Designing a helical minibinder against a GatB/YqeY domain

A surface that mixes acidic and basic side chains with small nonpolar patches poses a double problem: a binder must cover the hydrocarbon while giving nearby charges suitable partners. The target here, a GatB/YqeY domain-containing protein from Alphaproteobacteria, presented such a surface, mostly on helices. The binder was a 67-residue chain with two helices.

Target sequence: MLRDDINAALKEALKAQDKKRTGTLRLINAALKDRDIEQRGHGKDPLNDDELRALLAKMVKQREESAKIYDEGGRPELAAQEREEITYIQAFLPKQLSEADTRAAIAAVIAEIEAKGIKDMGRTMAVLKERHAGALDFGKASGWVKEALTAA

Starting binder: QDLSEEDDAYSRALQFVLSVLKAYRRHHHHHHHHGGGGGDDSRKELAIALDLFADFNRRFRVQRLLQ

Computed backbone of the complex, before any changes:
Amino acid sequence: MLRDDINAALKEALKAQDKKRTGTLRLINAALKDRDIEQRGHGKDPLNDDELRALLAKMVKQREESAKIYDEGGRPELAAQEREEITYIQAFLPKQLSEADTRAAIAAVIAEIEAKGIKDMGRTMAVLKERHAGALDFGKASGWVKEALTAA
Amino acid sequence: QDLSEEDDAYSRALQFVLSVLKAYRRHHHHHHHHGGGGGDDSRKELAIALDLFADFNRRFRVQRLLQ
């Protein structure tokens, strides 16, 4: 149960006196509790593991958005704080491919299926989904596939 | 508080700071002007907006801990 993993991680962070990790894990627990209360108010069970992963993914996405804004606005110290929190949350999510790894995977698929242009986008995306299901942001990956197919 | 209402507040804060960032980038790209331009007001506005957004994020996260 993902709840148990989060609680165990909080115990370890407290034991290690890791203030930053403890702070983020407490935020995760607070968000989980709020969501459980909201679900109970609608006559639903507490969050299951899939719903909890969706909550964590939203927390990561919000921090990614903030970090990008801070970088573009010339505040790298604020971006670094956001990215540090992301690492603590992502410990409970399947590993996501980086942009570099995603672009490499796209290039490998294009070469393997001998994709020639934008008409092969559907085939390319299907193979990527098969190999990296759940590890890619579909919106970002589709844009990068389009770039790769039009540049070739 | 309802988490969907807080997500709406986050989305509004995000859209505001993005609009200021876009205005700053447009002004920065307009550096082809050679004239007695005024002060760097777009940079100051961006700095203020980023500080407000960082403060909003801190309060947004702390509010969850206190409830």

All structures and changes in binding described here came from computation, not experiment. Each mutant was compared with the parent, meaning the best design up to that point.

1. L21N/R61W was predicted to weaken binding greatly. In the parent, L21 on the first helix lay against target E72, while R61 on the second touched target L27 and R63 and formed a salt bridge with E82. The mutant could not be placed reliably. Losing a nonpolar contact and losing a charge pair were both plausible causes.

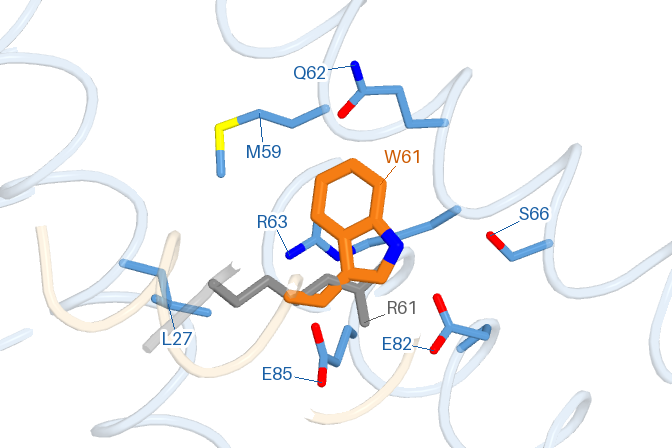
R61W, overlaid on the parent's pose near target L27, R63 and E82, with the old side chain gray, the new one orange and target residues blue. These views use one predicted model apiece and draw its polar contacts as dashes; some don't hold up in repeat predictions, and the text doesn't count them.

2. With R25K/R64M, computed binding went up. K25 kept arginine's salt bridge to target E72. On the second helix, R64 had only grazed target A30, A31 and D34, whereas M64 settled against the two alanines, whose methyl groups plausibly suited a nonpolar partner. Elsewhere, binder L14 lost contact with target I69, and binder E6 came near the like-charged target D34. Neither change was tested alone, and both passed into the new parent.

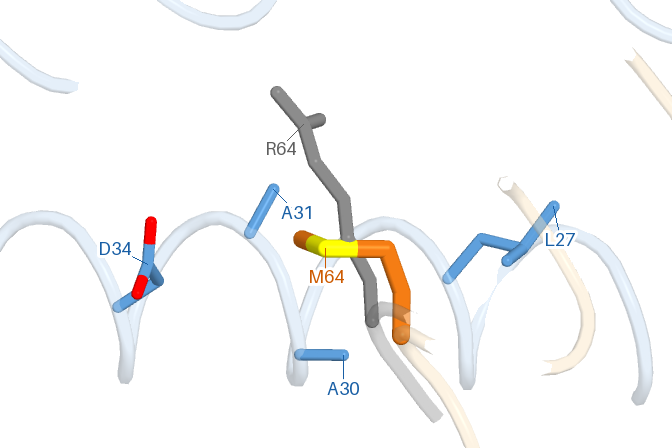
R64M beside target L27, A30, A31 and D34.

3. D7T was predicted to be strongly deleterious. D7, early in the first helix, had formed a salt bridge with target K58, and without it no dependable binding arrangement emerged. Threonine can form hydrogen bonds but carries no charge, which suggested that the ion pair helped anchor this end.

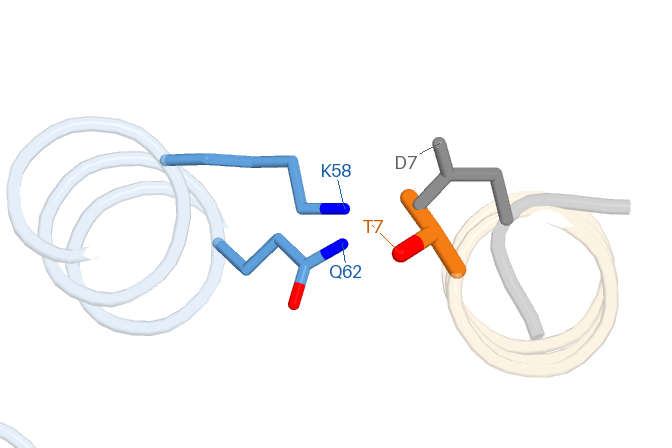
D7T, overlaid on the parent's pose near target K58 and Q62.

4. The modelled interaction became much weaker with E6Q/L21N, and the binder's placement was uncertain. Glutamine removed the charge facing target D34, in principle a relief, while asparagine replaced the leucine resting on target E72. Both mutants containing L21N had now fared badly, casting suspicion on it without isolating it.

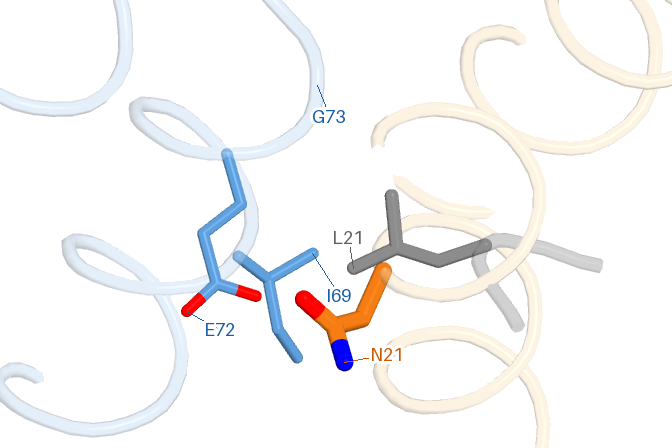
L21N, overlaid on the parent's pose near target I69, E72 and G73.

5. L18A/A47D was predicted to be beneficial. Shortening L18 on the first helix left only a glancing contact with target I69, but binder L14 regained its hold on that residue. On the second helix, where A47 had made no lasting contact, D47 just reached target R75, a complementary charge. New hydrogen bonds joined binder Y10 to target S66 and binder R43 to the backbone of target G73. The gain may have reflected this wider adjustment, and the pair was carried forward.

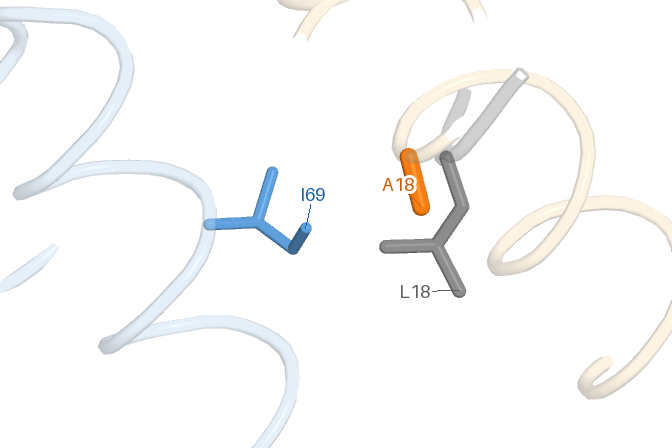
L18A beside target I69.

6. D41R left computed binding about the same. Neither side chain at this second-helix position engaged the target consistently, which probably explained why a charge reversal mattered so little. The parent kept D41.

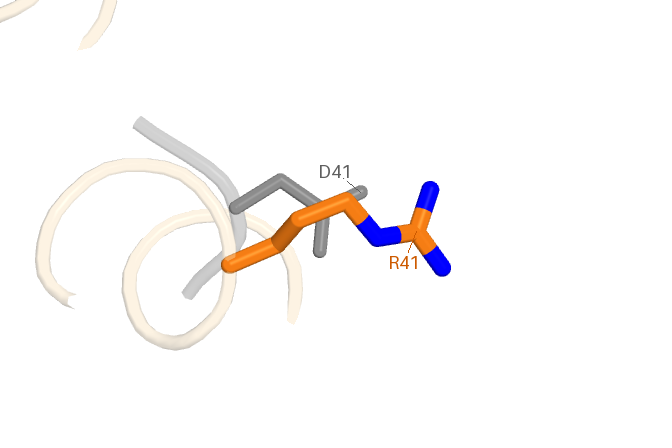
D41R, with no target residue close enough to draw.

7. For H27M, computed binding fell sharply. Neither histidine nor methionine at this first-helix position made a persistent contact with the target, so the contacts did not explain the loss.

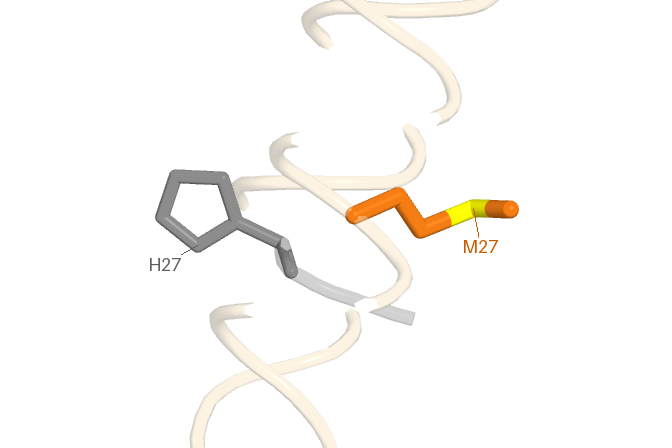
H27M, with the parent overlaid on the mutant's pose and no target residue close enough to draw.

8. A18E/L21H was predicted to weaken binding severely. A18 had brushed target I69, and L21 had rested on target E72; the mutant yielded no trustworthy complex. A charge beside the nonpolar isoleucine could have been costly, as could another polar replacement for L21.

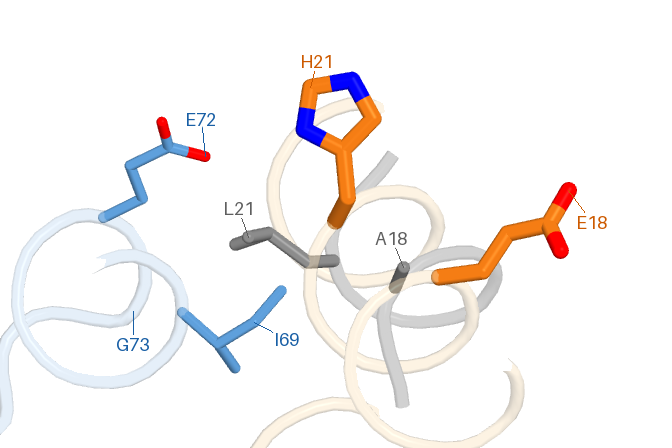
A18E/L21H, overlaid on the parent's pose near target I69, E72 and G73.

9. D7S made the modelled interaction far weaker. In this parent, D7 both paired with target K58 and hydrogen-bonded to target Q62, whereas serine held neither. Binder Y10 also lost its hydrogen bond to target S66, and binder L14 its contact with I69. Together with D7T, this argued that a hydroxyl could not stand in for the carboxylate.

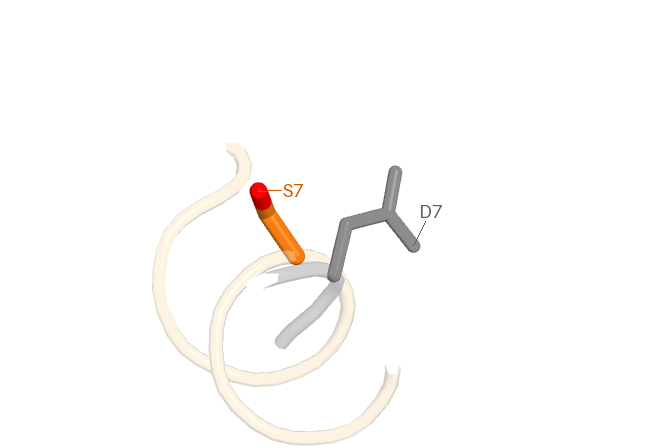
D7S, with the parent overlaid on the mutant's pose and no target residue close enough to draw.

10. E6Y was predicted to strengthen binding. The acid near target D34 gave way to a tyrosine that lightly touched target Q62, and binder L3 gained a backbone hydrogen bond to D34. Binder N57 lost its hydrogen bond to target Y70, and binder R61 no longer packed against target R63. Relief of repulsion was a reasonable explanation; E6Q had also removed the charge, but L21N may have masked any benefit. This mutant became the parent.

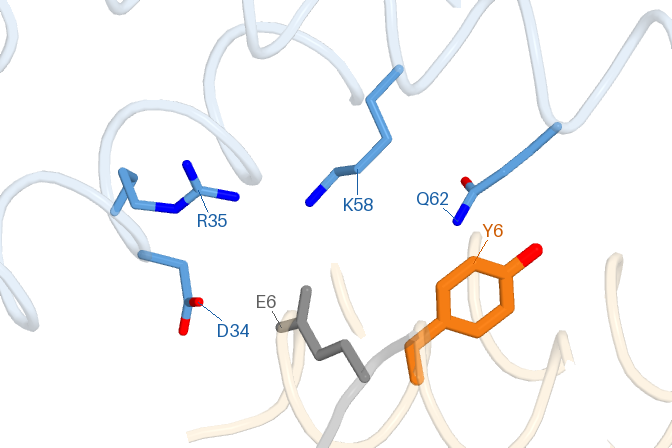
E6Y among target D34, R35, K58 and Q62.

11. L14I was predicted to be neutral. Isoleucine covered target E65 and I69 as leucine had, although binder V17, further along the first helix, lost contact with I69. Either isomer apparently supplied enough nonpolar surface, and L14 stayed.

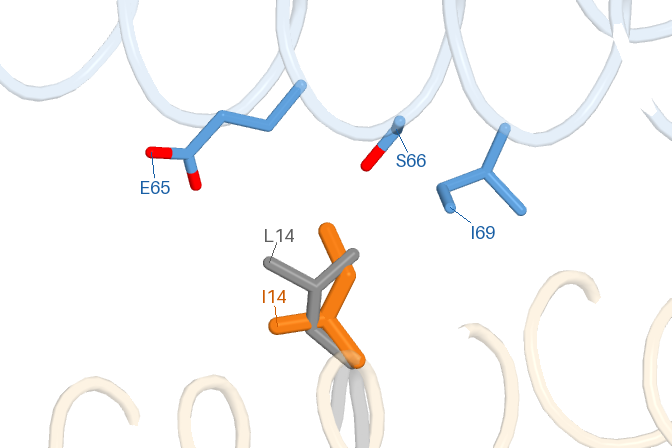
L14I beside target E65, S66 and I69.

12. Computed binding hardly moved with S11D. Although it lay on the first helix beside Y10, neither serine nor aspartate held on to the target, so the added charge apparently had no partner. The change was not kept.

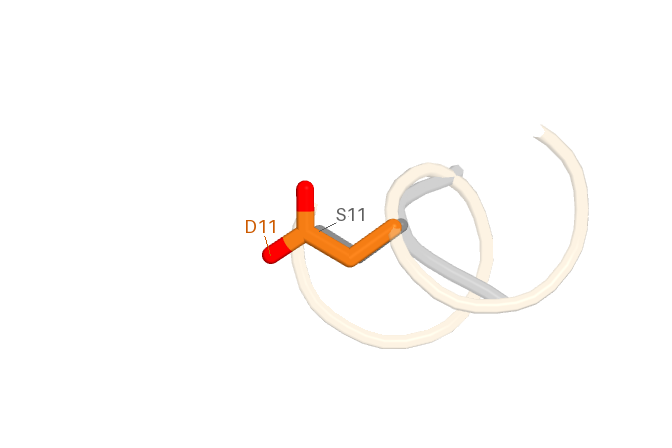
S11D, with no target residue close enough to draw.

13. L3W/R61F was predicted to be highly deleterious. L3 had lain against target R35 and made a backbone hydrogen bond to D34; R61 had touched target L27 and, despite nearby R63, bridged to both E82 and E85. Neither aromatic replacement maintained a contact. The binder shifted, separating its A54 from target Y70 and its L65 from target L27. As with R61W, lost salt bridges were a likely cost, but the second change prevented a firm assignment.

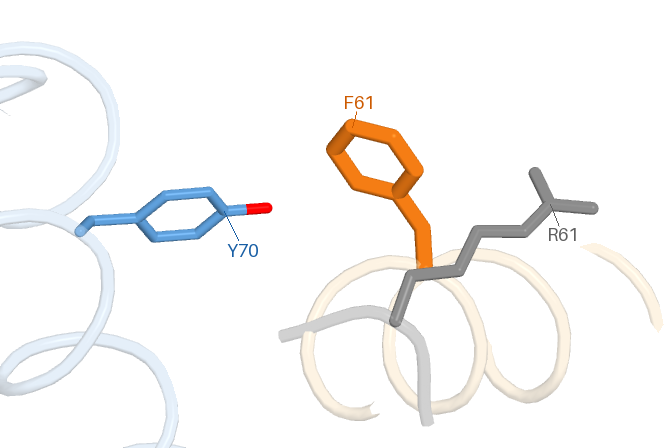
R61F near target Y70, with the parent overlaid on the mutant's pose.

14. A54L sent computed binding steeply down. A54, on the second helix, had nestled against target Y70 and L78, and the leucine mutant found no convincing fit. A larger hydrophobic group might seem suited to these neighbours, but there was probably room for little more than a methyl.

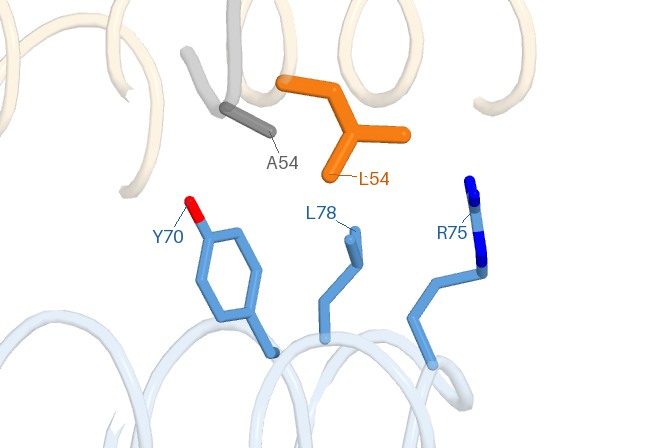
A54L, overlaid on the parent's pose near target Y70, R75 and L78.

15. S4T had no appreciable effect on the modelled interaction. Near the start of the first helix, threonine formed a hydrogen bond to target E38 that serine had lacked. Such a peripheral bond may merely have replaced one to water, and S4 was retained.

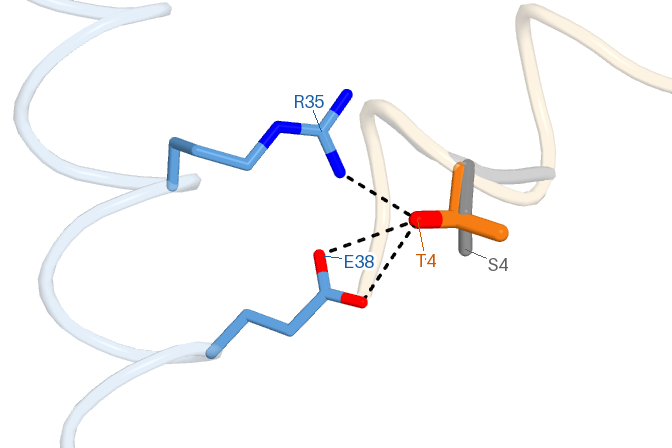
S4T beside target R35 and E38.

16. A18V/A54P was predicted to weaken binding drastically, leaving the complex ill-defined. The alanines had touched target I69 (lightly, from position 18) and target Y70 and L78 (from position 54). Proline lacks the amide hydrogen needed within a helix and may have distorted the second one, although a contribution from valine could not be excluded.

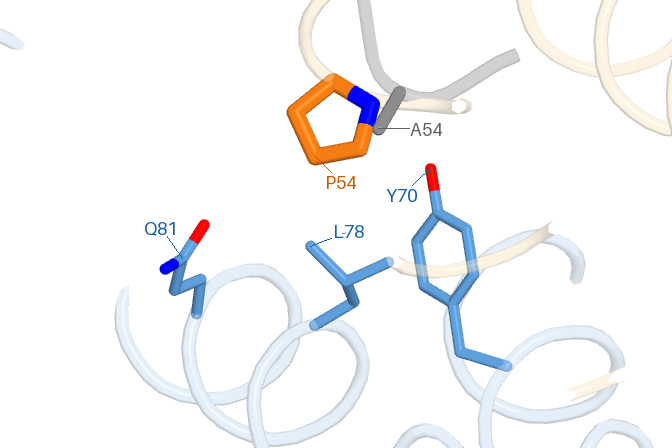
A54P, overlaid on the parent's pose near target Y70, L78 and Q81.

The best design overall was mutant 10, which carried E6Y/L18A/R25K/A47D/R64M. Its predicted binding was far stronger than that of the starting design, and its interface was modelled with confidence.

Final binder: QDLSEYDDAYSRALQFVASVLKAYKRHHHHHHHHGGGGGDDSRKELDIALDLFADFNRRFRVQMLLQ

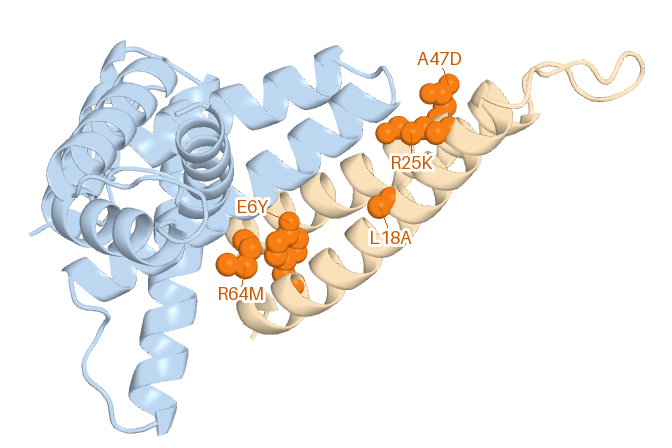
The final complex, with the target pale blue, the binder pale orange and side chains that differ from the start as orange spheres.

Taken together, the predictions favored nonpolar packing flanked by matched charges. On the binder's first helix, that meant a carboxylate at 7 for target K58 and Q62, aliphatic residues at 14 and 17 over target I69, and leucine at 21 with a base at 25 for target E72. On the second, it meant a small residue at 54 against target Y70 and L78, acids at 47 and 51 for R75, arginine at 61 for E82 and E85, and methionine at 64 over L27, A30 and A31. Binder Y10, L50, F53 and L65 also carried the interface but were never varied, and only the evidence for positions 6, 7, 14 and 54 among these contacts and their neighbours included single changes.

The predictions disfavored an acid at binder position 6 near target D34, a hydroxyl in place of D7, extra bulk at 54 and, for unexplained reasons, methionine at 27. Less certainly, since they came only in pairs, they also argued against polar residues at 21, aromatics at 3 or 61, and proline at 54.